User: The target is an HTH IS21-type domain-containing protein from Clostridia.

Target sequence: MLGMEMHTTIKTLFTKGYNKSSIARMLNIDRKTVRKVLKVLNDKDFIERKERISILDPYKEYIAIQVSKGLSAQRIYQDLKSEMEYSGSYDTVKNMQQKLEEIPLKPLWF

Starting binder: NAINMQTPIFTIAFDQATGVYAQVRKARRELAAAGGEDRKEAEENLAEVEEEFEQAFESFMTHFERLMRLLEEAANQ

Folding the sequences together gives this model.
């Protein structure tokens, strides 16, 4: 049985826009387990998620990996802007770092 | 250097797509084995993971095409 902190982490990631496959990858657990936990979400949580674009975004995983290596949000943003067609702002990168730090259990690659 | 930045992004997109594809294959096997009361749930699960794969595959193709353009541009210098 998964602990309550794992259930909370799964629900938190889902409401932040990660899809079930991404959550399973981040936490190194079976997608079926993620699906089972998420079946009990209340209508408010589901409505809020429905209004967001649910995307598997390699930039988000890239940012999380760089944060885990100790790179600053400013360094990560500068690298993305200078070398990539990254359309986000510095605040977007900083906010993603902070959101990942709010998660009760760290993802495996965080 | 754009190639050095695009390579890890492509690699992540590739790993995401192949990982989701493995989940599609698992969902297909579960649907094929499902009977009676379990069949509708297995169909819904497959539809969900197929949508996730479509998104992951589109991301993979986008980043693959960008990497190929960058490599071709470098080869023409």
């Amino acid at each position: 049985m998964l602990g309550m902190e794992m259930h909370t982490t799964i629900k938190t990631l889902f409401t932040k826009g990660y899809n079930k496959s991404s959550i399973a990858r981040m936490l190194n657990i079976d997608r079926k387990t993620v699906r089972k936990v998420l079946k009990v979400l209340n209508d408010k949580d589901f409505i809020e998620r429905k209004e967001r674009i649910s995307i598997l975004d390699p930039y988000k995983e890239y940012i999380a990996i760089q944060v885990s290596k100790g790179l600053s949000a400013q360094r990560i943003y500068q690298d993305l802007k200078s070398e990539m067609e990254y359309s986000g702002s510095y605040d977007t990168v900083k906010n993603m770092q902070q959101k990942l730090e709010e998660i009760p259990l760290k993802p495996l690659w965080f | 250097n754009a190639i050095n930045m695009q390579t890890p992004i492509f690699t992540i997109a590739f790993d995401q797509a192949t990982g989701v594809y493995a989940q599609v294959r698992k969902a297909r096997r579960e649907l094929a084995a499902a009977g009676g009361e379990d069949r509708k749930e297995a169909e819904e699960n497959l539809a969900e993971v197929e949508e996730e794969f479509e998104q992951a595959f589109e991301s993979f193709m986008t980043h693959f095409e960008r990497l190929m353009r960058l490599l071709e541009e470098a080869a023409n210098q």

Advisor: The structures and binding effects described here, however plausible, are computed rather than measured.

User: The first trial is E41->D in the binder. What happens?

Advisor: It is predicted to be harmful, so the starting design remains the baseline. In the binder's second helix, E41 forms salt bridges with target R35 and K39. Aspartate keeps the charge but is one carbon shorter, and the variant cannot be placed reliably. Reach may matter in this setting.

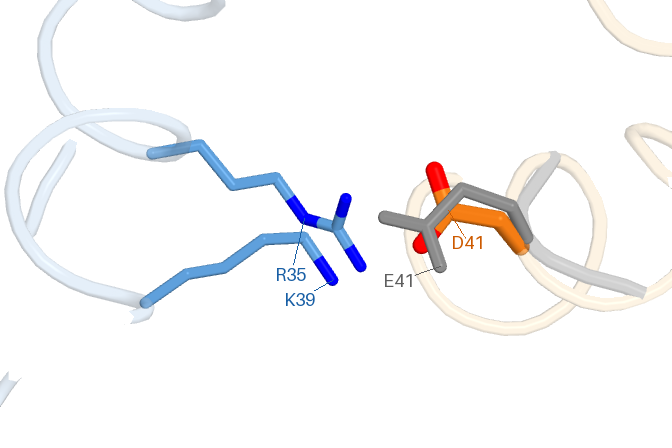
E41->D overlaid on the baseline pose, with the old side chain gray, the new one orange, and target R35 and K39 blue. The close-ups each come from a single predicted structure, whose polar contacts are dashed; the discussion ignores those that don't recur across predictions.

User: What about V20->A in the first helix?

Advisor: This is a much poorer predicted binder. V20 only grazes target S21 and L56, yet with alanine no dependable binding arrangement emerges. Such light contact does not explain so large a loss.

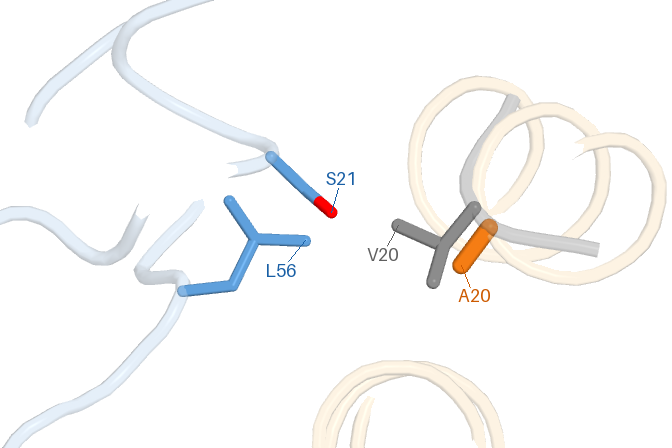
V20->A overlaid on the baseline pose near target S21 and L56.

User: How do P8->S, E48->D and E72->R fare together?

Advisor: They are predicted to be helpful and become the baseline. Binder E48 pairs with target K20, R31 and R35; the shorter D48 keeps the R31 bridge and hydrogen-bonds to target N19 and S21. S8 rests on target Y62 as proline does, and position 72 makes no lasting contact either way.

The binder also shifts. Its D38 and E41 gain bridges to target K32 and R31, respectively, while its first helix gives up contacts with target R25, D30 and R31. Aspartate may allow a snugger fit, but no replacement is tested alone.

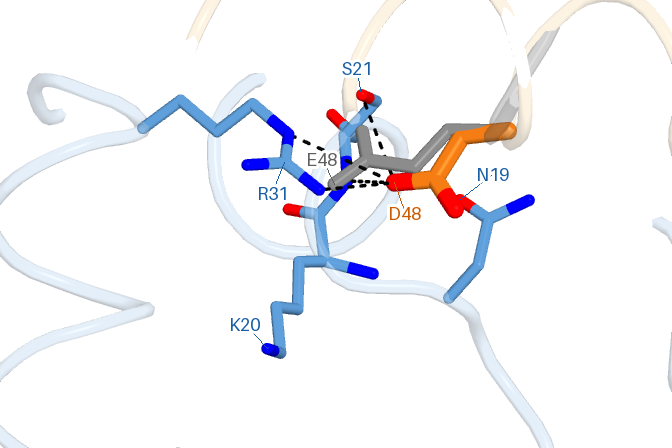
E48->D near target N19, K20, S21 and R31, with the old binder overlaid on the new pose.

User: And E41->R with E51->K?

Advisor: The pair is predicted to destabilize the complex greatly. Binder E41 bridges to target R31 and R35, and E51, further along the second helix, to target R49. Both replacements put positive charge opposite positive charge, which plausibly explains why the binder's placement becomes uncertain.

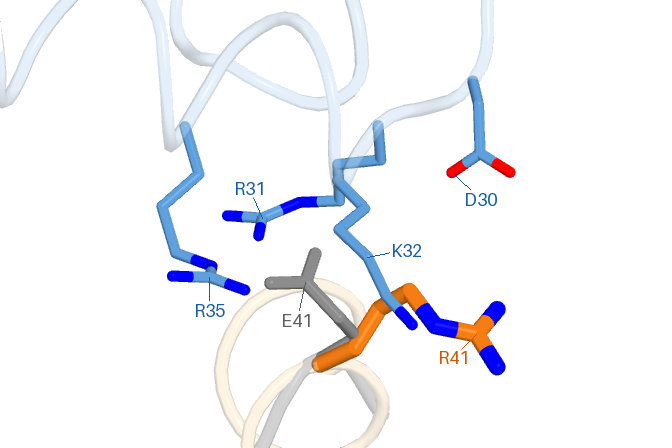
E41->R overlaid on the baseline pose near target D30, R31, K32 and R35.

User: What does E51->T do alone?

Advisor: It scores below the baseline. Threonine still leans on target R52 but, being short and neutral, loses the salt bridge to target R49. This suggests that the charge is useful against that arginine-bearing loop.

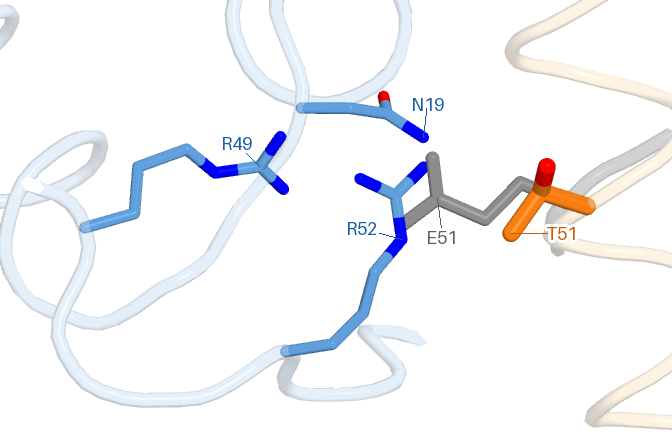
E51->T beside target N19, R49 and R52.

User: What follows from Q16->P?

Advisor: It is predicted to be very harmful. Binder Q16 lies against target L56 and P58 and hydrogen-bonds to target E61. Proline's side chain cannot make that bond, and its ring may kink the first helix. Either could explain the lack of a convincing modelled complex.

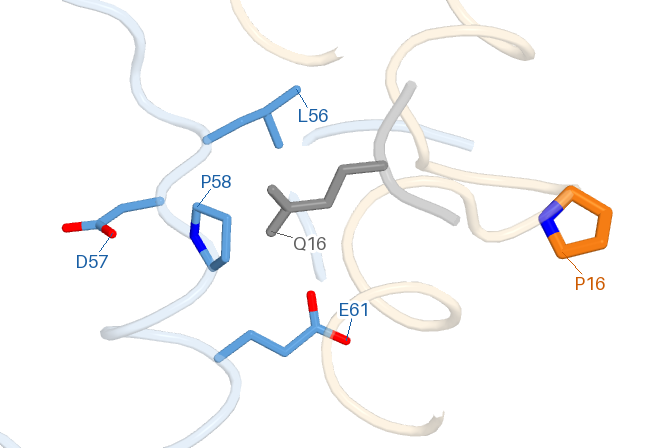
Q16->P overlaid on the baseline pose near target L56, D57, P58 and E61.

User: How does E44->D compare?

Advisor: It scores far below the baseline. E44, on the binder's second helix, forms a salt bridge with target R31, and the variant has no trustworthy placement. Since the charge is unchanged, shorter reach or aspartate's weaker preference for helices may be responsible.

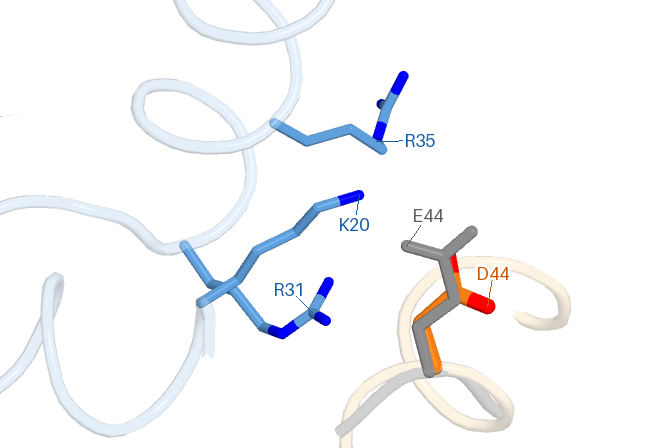
E44->D overlaid on the baseline pose near target K20, R31 and R35.

User: The next trial combines I12->V, E44->Q and V49->L. What is the result?

Advisor: The result is a far poorer predicted binder, with no clear bound arrangement. Valine trims binder I12, which sits against target P58, E61 and Y62. Glutamine removes the charge that pairs with target R31, and leucine enlarges a position with no persistent target contact. Their effects cannot be separated.

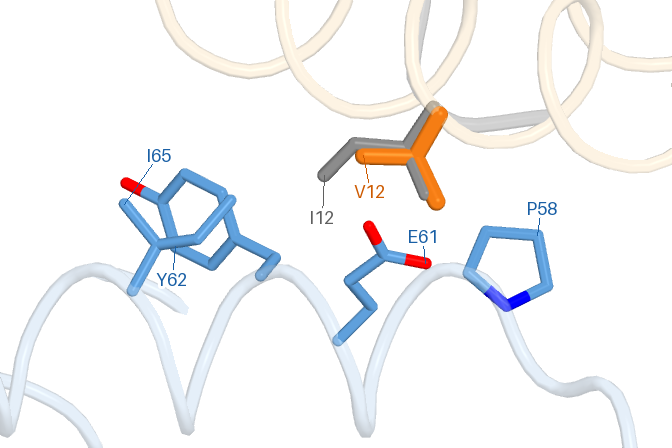
I12->V overlaid on the baseline pose near target P58, E61, Y62 and I65.

User: What about E41->Y with D48->S?

Advisor: Together they are predicted to be strongly harmful. Both original acids bridge to target R31, with E41 also engaging target K32 and R35, and D48 target N19 and S21. Tyrosine and serine can hydrogen-bond but carry no charge. The variant's position is unresolved, perhaps because this basic patch attracts it less.

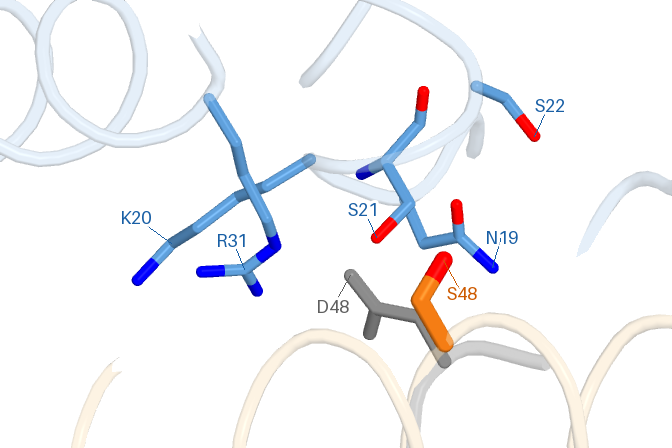
D48->S overlaid on the baseline pose near target N19, K20, S21, S22 and R31.

User: Near the binder's N terminus, what do A2->L, M5->L and Q6->E do?

Advisor: They are predicted to destabilize the complex severely. In the baseline, the A2 backbone hydrogen-bonds to target E83, M5 nestles among target D79, L80, E83 and M84, and Q6 touches target M84. The new contacts cannot be read reliably. Branched leucine might fit less well than flexible methionine, and glutamate might be repelled by the target's nearby acids.

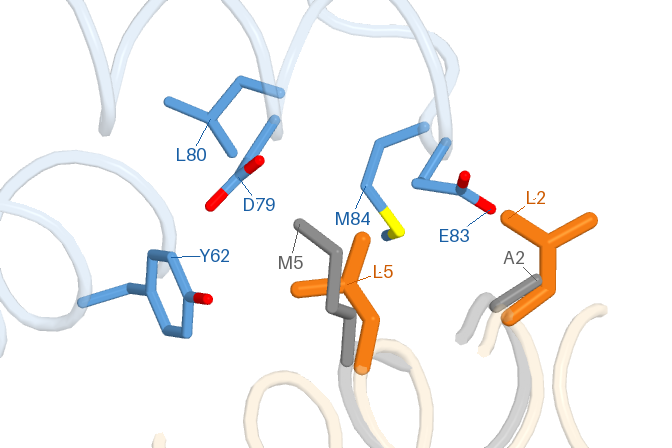
M5->L and A2->L overlaid on the baseline pose near target Y62, D79, L80, E83 and M84.

User: What does E41->D do on the present baseline?

Advisor: Here it gives a better predicted binder and is carried forward. D41 keeps the bridge to target R31 and still rests on target K32, though it loses the bridge to target R35 and the hydrogen bond to the K32 backbone. Those contacts alone do not explain the gain. The same replacement is predicted to be harmful in the starting design, so the shift that accompanies S8, D48 and R72 may make a shorter acid suitable.

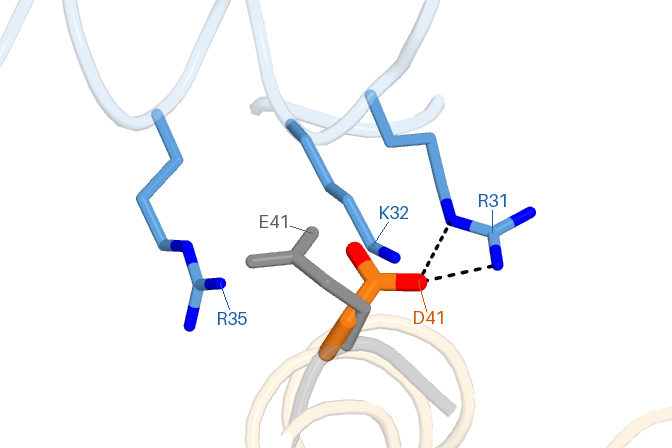
E41->D beside target R31, K32 and R35.

User: And I12->V, D41->Q and R66->F?

Advisor: This trial scores far below the baseline and yields no credible placement. Besides shrinking I12, it removes the acid facing target R31. It also replaces R66, late in the second helix, which bridges to target E85 and hydrogen-bonds to target Y59. Phenylalanine can do neither, so lost charge pairing at both sites is a plausible cause.

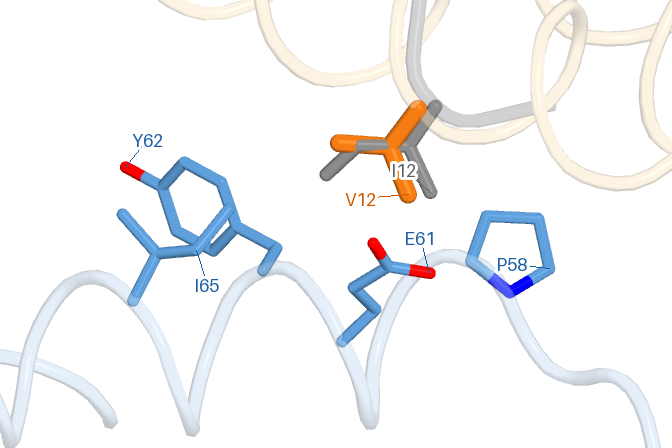
I12->V overlaid on the baseline pose beside target P58, E61, Y62 and I65.

User: What if I12->V comes with Q23->L and D41->E?

Advisor: That combination is predicted to be harmful. V12 retains target P58 and E61 but no longer reaches target Y62. L23 gains contact with target R25, and E41 recovers its bridge to target R35. Elsewhere, binder E44 loses target K20, and binder E52 trades target S54 for R25. Lost aromatic packing may contribute, as may undoing the favorable aspartate at 41.

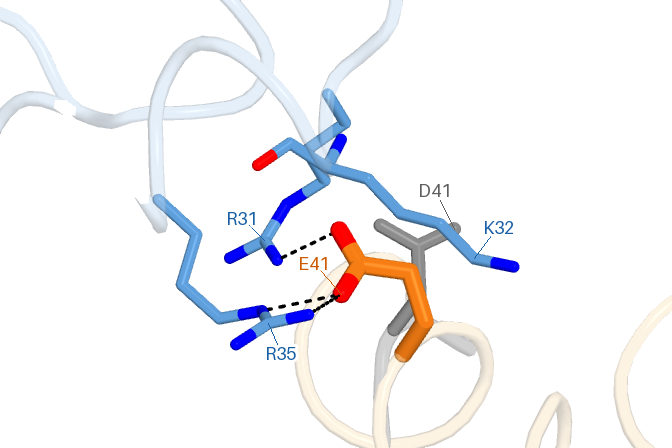
D41->E beside target R31, K32 and R35.

User: How do F10->L and T62->V fare?

Advisor: They score above the baseline, and both are kept. Neither position, one in each helix, holds a steady target contact before or after. Binder R66 switches its hydrogen bond from target Y59 to the backbone of target E83. The helices might sit together differently, but the contacts do not establish a cause.

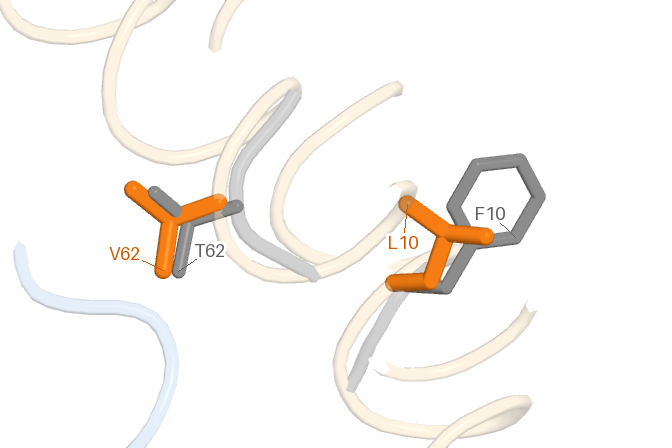
F10->L and T62->V, with no target residue near enough to be drawn.

User: What happens with I12->N and E51->R?

Advisor: The variant is a much poorer predicted binder, and where it sits is uncertain. Asparagine puts a polar group where isoleucine covers target P58, E61 and Y62. Arginine reverses the charge that pairs with target R49 and R52. Either change could be costly.

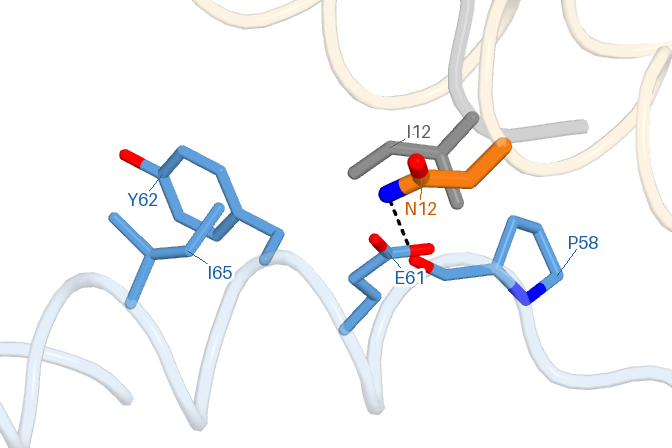
I12->N beside target P58, E61, Y62 and I65.

User: What about M5->I, K40->E and R66->E?

Advisor: They are predicted to destabilize the complex. I5 keeps most of methionine's neighbors but loses target L80. E40 adds a salt bridge to target R35, which lysine only touches, whereas E66 loses arginine's links to target E83 and E85, probably through repulsion. Binder I9 also loses target M84, and binder H63 target Y59. The contacts gained apparently do not compensate.

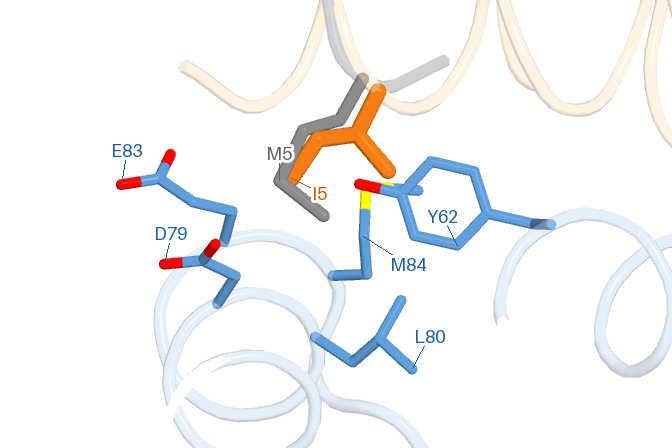
M5->I beside target Y62, D79, L80, E83 and M84.

User: And I9->M, A13->D and N45->E?

Advisor: This set scores below the baseline. I9 lies against target Y59, Y62 and M84, and A13 against target P58, but neither M9 nor D13 keeps a stable contact. E45 gives up asparagine's hydrogen bond to target S21 and bridges to target R31 and R35. The binder shifts, and its I12 and Q16 also leave target P58, suggesting that extra salt bridges cannot replace this nonpolar packing.

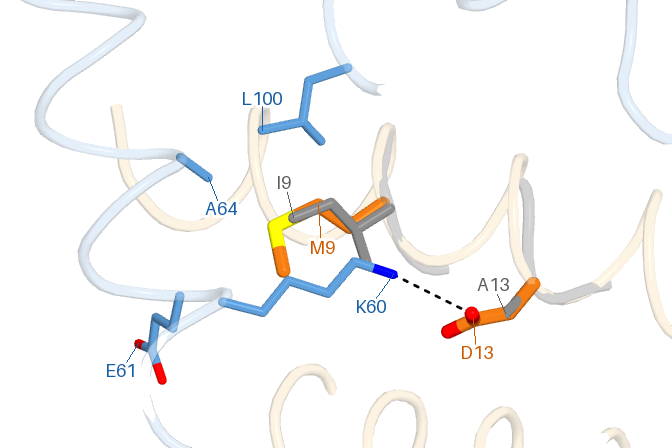
I9->M and A13->D with target K60, E61, A64 and L100, the old binder overlaid on the new pose.

User: Which design is best overall, and what does this target want?

Advisor: The best carries P8->S, F10->L, E41->D, E48->D, T62->V and E72->R, and is a far better predicted binder than the start.

Final binder: NAINMQTSILTIAFDQATGVYAQVRKARRELAAAGGEDRKDAEENLADVEEEFEQAFESFMVHFERLMRLLREAANQ

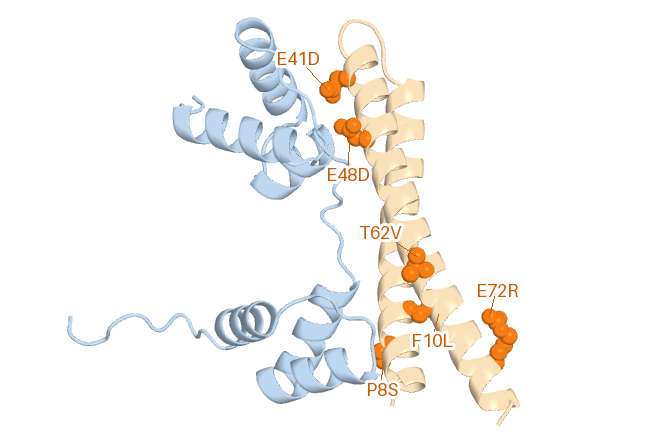
The final complex, with the target pale blue, the binder pale orange, and side chains that differ from the start as orange spheres.

The predictions favor two complementary surfaces. On the binder's first helix, nonpolar M5, I9, I12 and A13 cover the target patch formed by P58, Y59, Y62, L80 and M84, while binder Q16 hydrogen-bonds to target E61. Valine is preferred to alanine at binder position 20.

On the second helix, they favor acids facing target K20, R31, K32, R35, R49 and R52. Length matters: aspartate suits binder positions 41 and 48 in this arrangement, and glutamate suits 44 and 51. Binder N45, D48 and E52 add hydrogen bonds around target N19, S21 and S22, and binder R66 supplies a positive partner for target E85.

The predictions disfavor neutralizing or reversing these charges, proline at 16, and smaller or polar side chains in the nonpolar patch, though much of that evidence comes from combined replacements.